# Side-chain recognition between a nanobody and a DUF1840 protein

Target, a DUF1840 domain-containing protein from Pseudomonadota: MLVIFKSKAGGDIIMFEENAKQILDLLNKDTDKGIITAEQTADAIVKLENEIERRKMIEAQEKAERERIEKEEREKKEKEEEEEGKDPKDDRKKEVTRPEPPVSFSARTYPFMQLLKAANKKKKDIYWGVQT

Starting nanobody: EVQLLESGGGEVQPGGSLRLSCAASGFTFSSYYMSWYRQAPGKQREWVSTILSDGKTYYAESVKGRFTISRDNAKNTLYLQMSSLRAEDTAVYYCATQRDDFLTLHPIFLDYWGQGTLVTVKP

Residues are numbered sequentially along each chain, without an antibody numbering scheme. All structures and binding outcomes here were computed, and none was measured.

The site on the target combined a hydrophobic strand surface (Leu2, Ile14, Phe16), helical residues (Glu18, Asn19, Ala107, Arg108, Tyr110, Pro111) and a loop running from Glu100 to Val103. In the starting design, the first lead, binder Tyr33, Trp47, Leu52 and Tyr58 covered the strand surface. CDR3 reached all three regions, and its Leu103 and Leu105 made backbone hydrogen bonds with target Phe16 and Ile14, respectively.

## 1. F102M

Binder Phe102, in CDR3, rested against target Val103. With methionine there, the variant performed on a par with the starting design in silico and was not kept. Met102 reached the same valine, although binder Asp101 lost touch with it. A flexible hydrophobic chain apparently served as well as the ring.

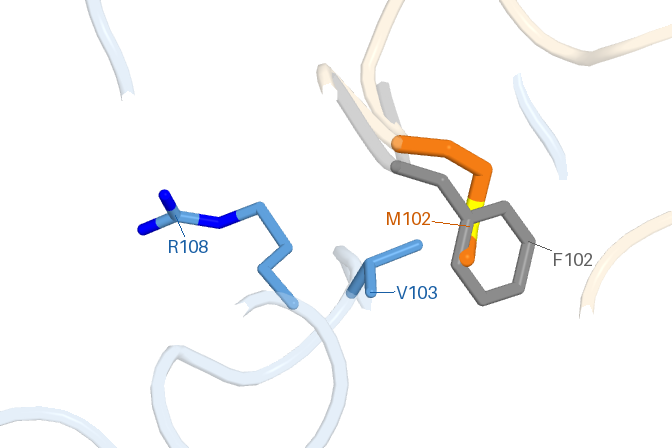
F102M is shown with target Val103 and Arg108, with the old side chain gray, the new one orange and target residues blue. Dashes in these pictures mark polar contacts in a single prediction; the text follows the consensus of the predictions, so the two can differ.

## 2. T104Y

In CDR3, Thr104 formed hydrogen bonds with target Asn19 and the backbone of target Arg108. The tyrosine variant underperformed the current lead in silico. No reliable pose emerged, but the ring may have been too large for the space between these helical residues.

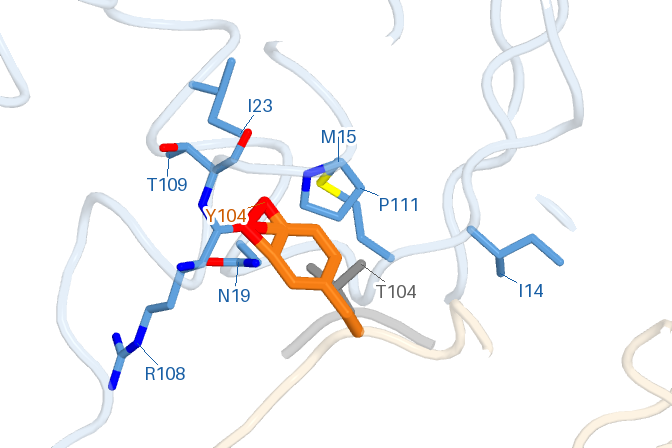
T104Y is shown among target Ile14, Met15, Asn19, Ile23, Arg108, Thr109 and Pro111.

## 3. D101Y

Binder Asp101, also in CDR3, lay against target Val103. Replacing it with tyrosine gave a variant that underperformed in silico and could not be placed with confidence. Either the added bulk or the lost charge could have unsettled the binder's loop.

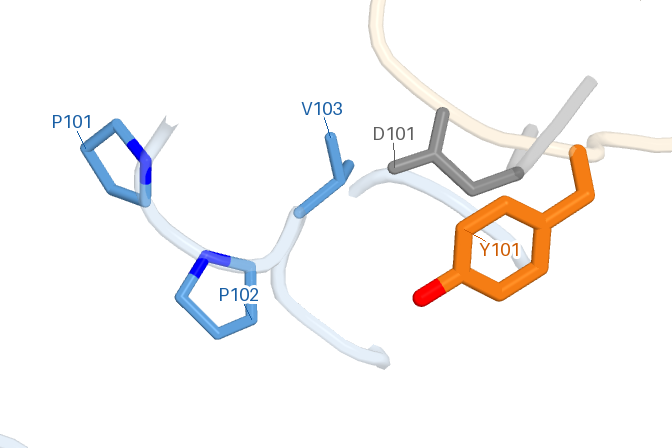
D101Y appears beside target Pro101, Pro102 and Val103.

## 4. Y58I/L103Y

Tyr58 of CDR2 touched target Leu2 and Phe16, while binder Leu103 supplemented its backbone bond with contacts to target Glu18, Asn19 and Arg108. In silico, the double mutant underperformed the current lead. Its binding geometry was uncertain, so the loss of one ring could not be separated from the addition of another.

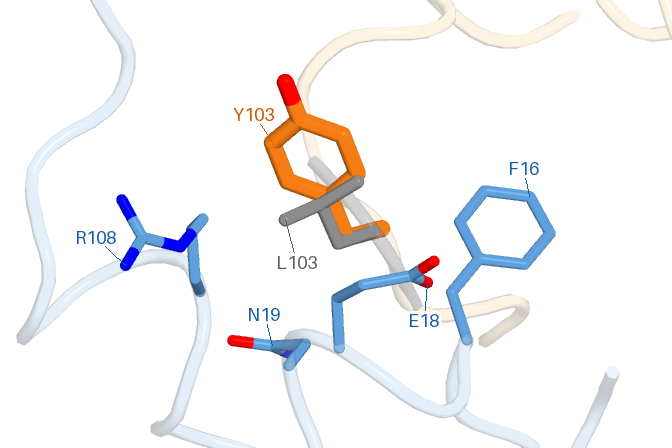
L103Y is drawn with target Phe16, Glu18, Asn19 and Arg108.

## 5. D101E/L103F/T104A

Three CDR3 residues changed together: Asp101, next to target Val103, and Leu103 and Thr104, both engaged with target Asn19 and Arg108. This variant underperformed in silico and had no dependable pose. Alanine could not have supplied threonine's side-chain hydrogen bonds, but either enlarged neighbour might also have been responsible.

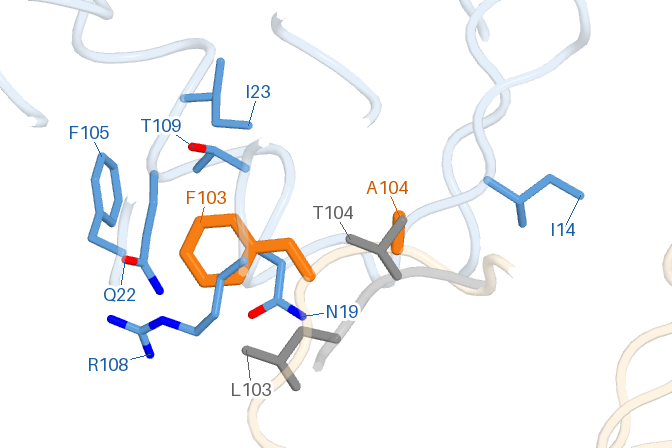
L103F and T104A are shown with target Ile14, Asn19, Gln22, Ile23, Phe105, Arg108 and Thr109.

## 6. Y33W/D101Y/I108L

Tyr33 of CDR1 contacted target Phe16, and Asp101 and Ile108 of CDR3 met target Val103 and Tyr110, respectively. The combination underperformed the current lead in silico, and its placement remained unresolved. D101Y had been unfavorable alone, so little could be inferred about the other two mutations.

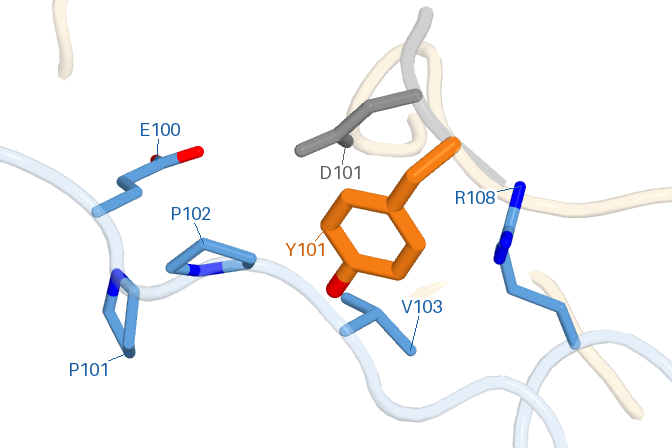
D101Y appears with target Glu100, Pro101, Pro102, Val103 and Arg108.

## 7. T104F

Phenylalanine replaced binder Thr104, the hydrogen-bonding partner of target Asn19 and Arg108. The variant underperformed in silico, again without a trustworthy pose. The similar results for phenylalanine and tyrosine suggested that the ring itself fitted poorly.

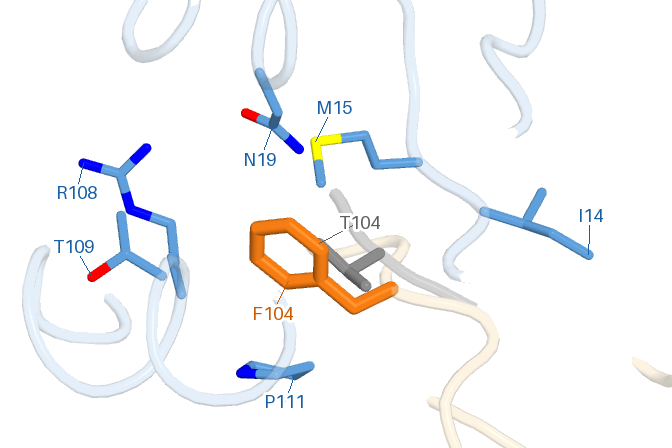
T104F is drawn among target Ile14, Met15, Asn19, Arg108, Thr109 and Pro111.

## 8. F102Y

This mutation added a hydroxyl to binder Phe102, which leaned on target Val103. The variant outperformed the starting design in silico and became the current lead. Tyr102 kept the same partner, so the contacts did not explain the gain. A polar tip may have suited a partly exposed ring.

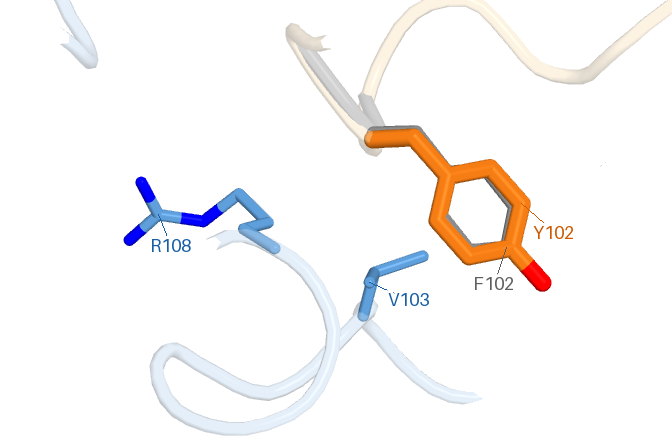
F102Y is shown beside target Val103 and Arg108.

## 9. R99K/Y102F

Arg99 of CDR3 formed a salt bridge with target Glu100 and a hydrogen bond to the backbone of target Pro101. It became lysine, while binder Tyr102, on target Val103, reverted to phenylalanine. The pair underperformed the current lead by a wide margin in silico and gave no reliable pose. Because Phe102 had supported a defined interface earlier, lysine probably contributed: it retained the charge but lacked arginine's reach and broad hydrogen-bonding group.

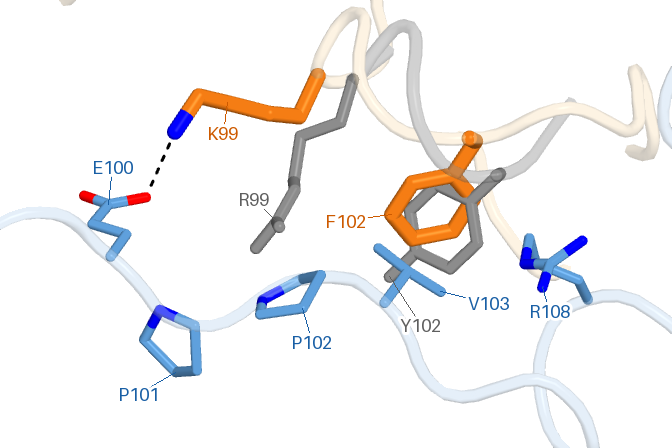
R99K and Y102F appear with target Glu100, Pro101, Pro102, Val103 and Arg108.

## 10. D100P/T104I/L110M

Within CDR3, Asp100 and Leu110 had no persistent target contacts, whereas Thr104 held its hydrogen bonds to target Asn19 and Arg108. In silico, the triple mutant greatly outperformed the current lead, and all three mutations were carried forward.

Ile104 exchanged those bonds for packing against target Met15 and Pro111, while binder Pro100 and Met110 still had no steady partners. Binder Tyr58 gained contact with target Gln131, and binder Leu103 with target Phe16. Binder Arg99 lost its bond to target Pro101, and binder Asp101 and Ile108 lost their packing contacts. Isoleucine plausibly filled a compact hydrophobic space that rings could not, and proline may have stiffened the loop, but no mutation was tested alone.

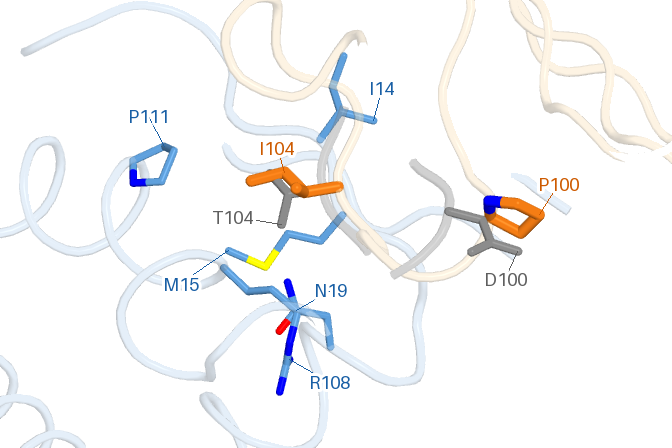
T104I and D100P are shown with target Ile14, Met15, Asn19, Arg108 and Pro111.

## 11. D111M

Asp111 of CDR3 made no lasting contact with the target. The methionine variant underperformed the current lead in silico. Met111 found no partner either, and binder Leu103 lost its packing against target Phe16, suggesting an indirect effect on loop shape.

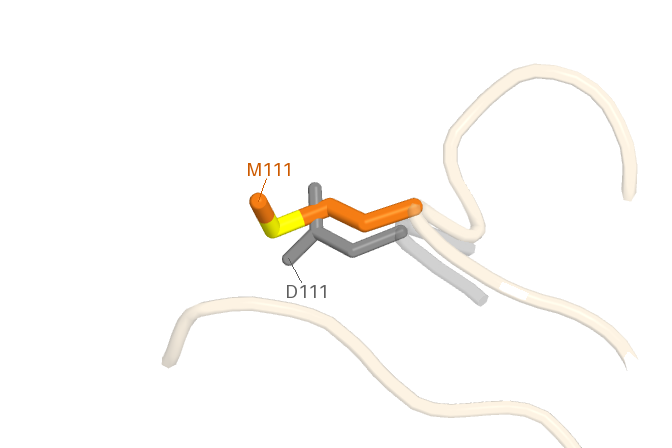
D111M is shown with no target residue near enough to be drawn.

## 12. Y33N/Y59L

Binder Tyr33 lay on target Phe16, and Tyr59 of CDR2 bonded through its backbone to target Gln131. Mutating both produced a variant that underperformed heavily in silico. Leu59 preserved the backbone bond, but Asn33 only grazed the target's ring. Lost aromatic packing was a likely cause, although a structural role for Tyr59 could not be excluded.

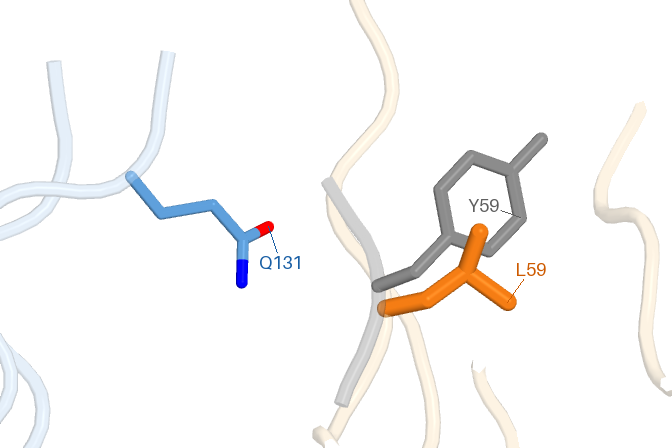
Y59L is drawn beside target Gln131.

## 13. R99S/L103Y

Binder Arg99 paired with target Glu100, and binder Leu103 nestled among target Phe16, Glu18, Asn19 and Arg108. This variant underperformed the current lead in silico. Ser99 had no stable contact, while Tyr103 kept the backbone bond but stopped packing against target Phe16 and Arg108. Either the missing salt bridge or the poorer fit could have mattered.

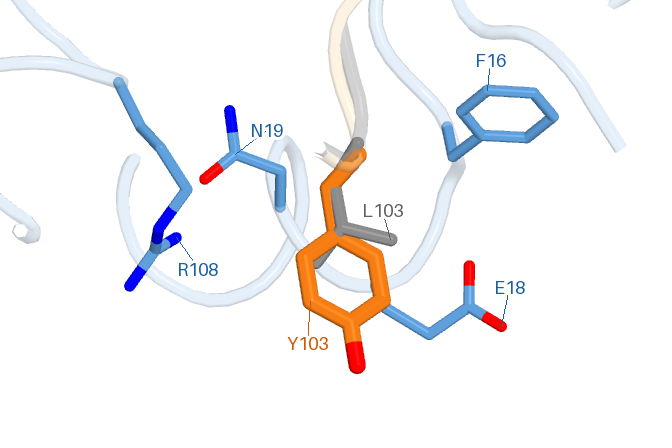
L103Y appears among target Phe16, Glu18, Asn19 and Arg108.

## 14. I108A

In the current lead, binder Ile108 only brushed target Tyr110 and Pro111. Trimming it to alanine left performance essentially unchanged in silico, and isoleucine was retained. Ala108 made no regular contact, implying that this edge of the interface contributed little.

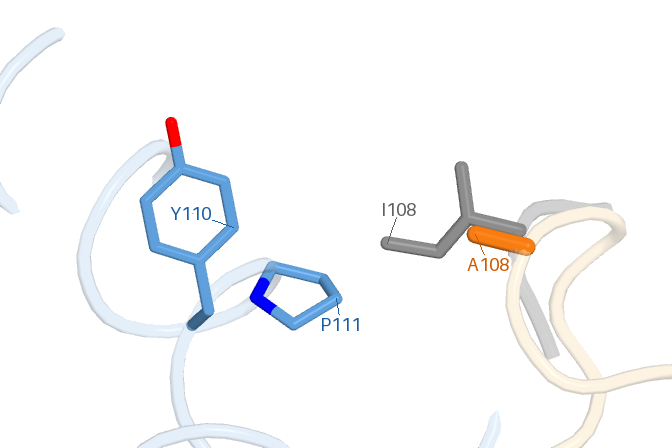
I108A is shown with target Tyr110 and Pro111.

## 15. Y58F

Binder Tyr58 now touched target Met1, Leu2 and Gln131 and hydrogen-bonded to the Met1 backbone. The phenylalanine variant roughly matched the current lead in silico and was not adopted. Phe58 lost the bond, kept the packing and also reached target Thr132. The hydroxyl therefore seemed dispensable.

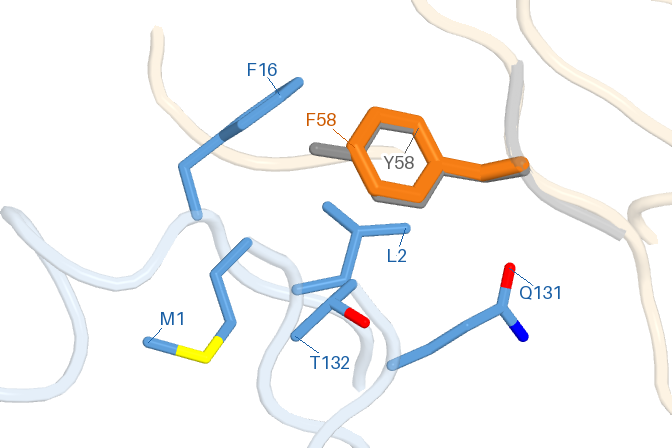
Y58F is drawn with target Met1, Leu2, Phe16, Gln131 and Thr132.

## 16. F109A/D111M

Phe109 of CDR3 sat against target Ala107 and Pro111, while binder Asp111 had no steady partner. The double mutant outperformed the current lead in silico and replaced it.

Ala109 gave up the ring's contacts, and Met111 only skimmed target Glu100. Elsewhere, binder Arg99 regained its bond to target Pro101 and reached target Val103, while binder Tyr58 traded target Gln131 for Phe16. Since D111M alone had been unfavorable, removing the ring appeared to help, at least alongside Met111, perhaps by letting CDR3 settle differently.

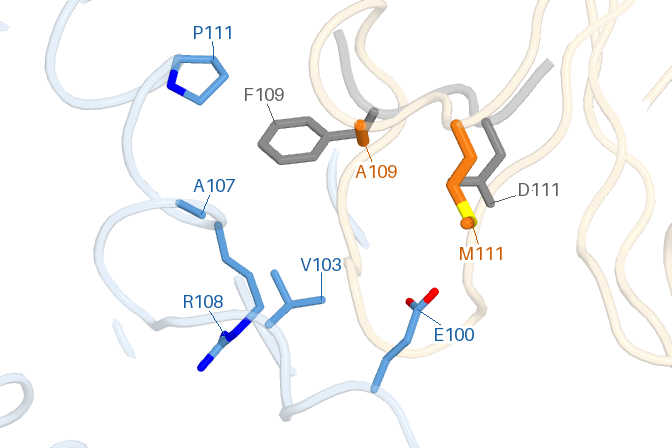
F109A and D111M appear with target Glu100, Val103, Ala107, Arg108 and Pro111.

## 17. Y33I/L103Y

Binder Tyr33 and Leu103 both contacted target Phe16, and the leucine also met target Glu18, Asn19 and Arg108. In silico, the variant underperformed the current lead. Ile33 scarcely reached target Phe16, and Tyr103 kept its backbone bond but lost target Glu18 and Arg108. Poorer packing at either position could have accounted for the result.

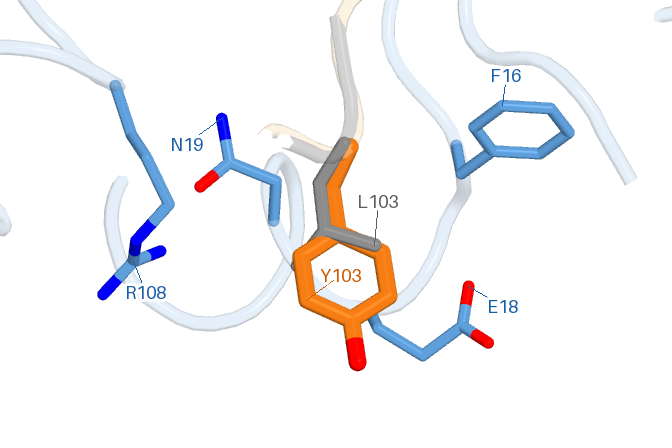
L103Y is shown beside target Phe16, Glu18, Asn19 and Arg108.

## 18. Y33M/R99N

Binder Tyr33 covered target Phe16, while binder Arg99 engaged target Glu100, Pro101 and Val103. With both replaced, the variant underperformed in silico. Met33 maintained its contact, but Asn99 only grazed the target loop, and binder Tyr102 lost contact with target Arg108. The loss of arginine's salt bridge and hydrogen bond was the likelier cause, though it was not isolated.

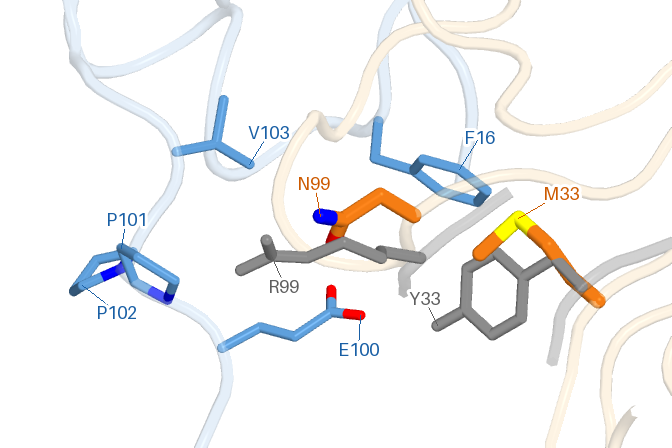
R99N and Y33M are drawn with target Phe16, Glu100, Pro101, Pro102 and Val103.

## The best design and the preferences of the site

Variant 16 was the best overall, carrying D100P/F102Y/T104I/F109A/L110M/D111M. It far outperformed the starting design in silico, and its interface was predicted with confidence.

Final sequence: EVQLLESGGGEVQPGGSLRLSCAASGFTFSSYYMSWYRQAPGKQREWVSTILSDGKTYYAESVKGRFTISRDNAKNTLYLQMSSLRAEDTAVYYCATQRPDYLILHPIAMMYWGQGTLVTVKP

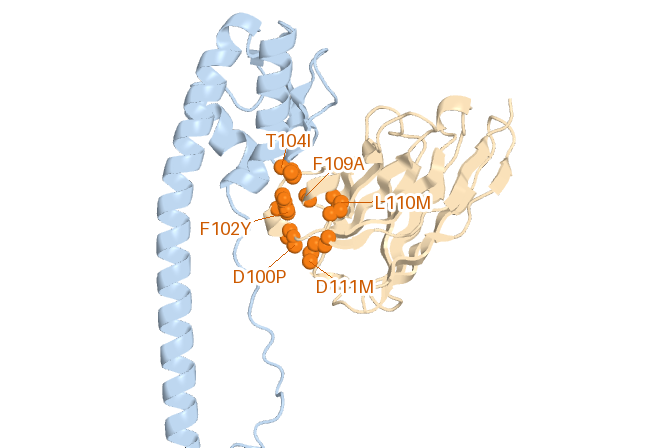
The final complex is shown with the target pale blue, the binder pale orange and the side chains that differ from the start as orange spheres.

The predictions favored hydrophobic cover for target Leu2, Ile14 and Phe16, supplied by binder Tyr33, Trp47, Leu52, Leu105 and an aromatic ring at position 58. Backbone bonds from binder Leu103 and Leu105 held CDR3 along the target strand. Within CDR3, the preferred designs had arginine at 99 facing target Glu100, tyrosine at 102 on target Val103, leucine at 103, and a compact, branched isoleucine at 104 against target Met15 and Pro111. Binder Pro100 and Met110 accompanied that isoleucine, and Met111 was favored only together with a small residue at 109. Binder position 108 tolerated trimming.

The predictions disfavored aromatic rings at binder position 104 and tyrosine at 101. They also went against every variant that placed a ring at binder position 103 or replaced Tyr33 or Arg99, although those mutations were only ever tested in combinations.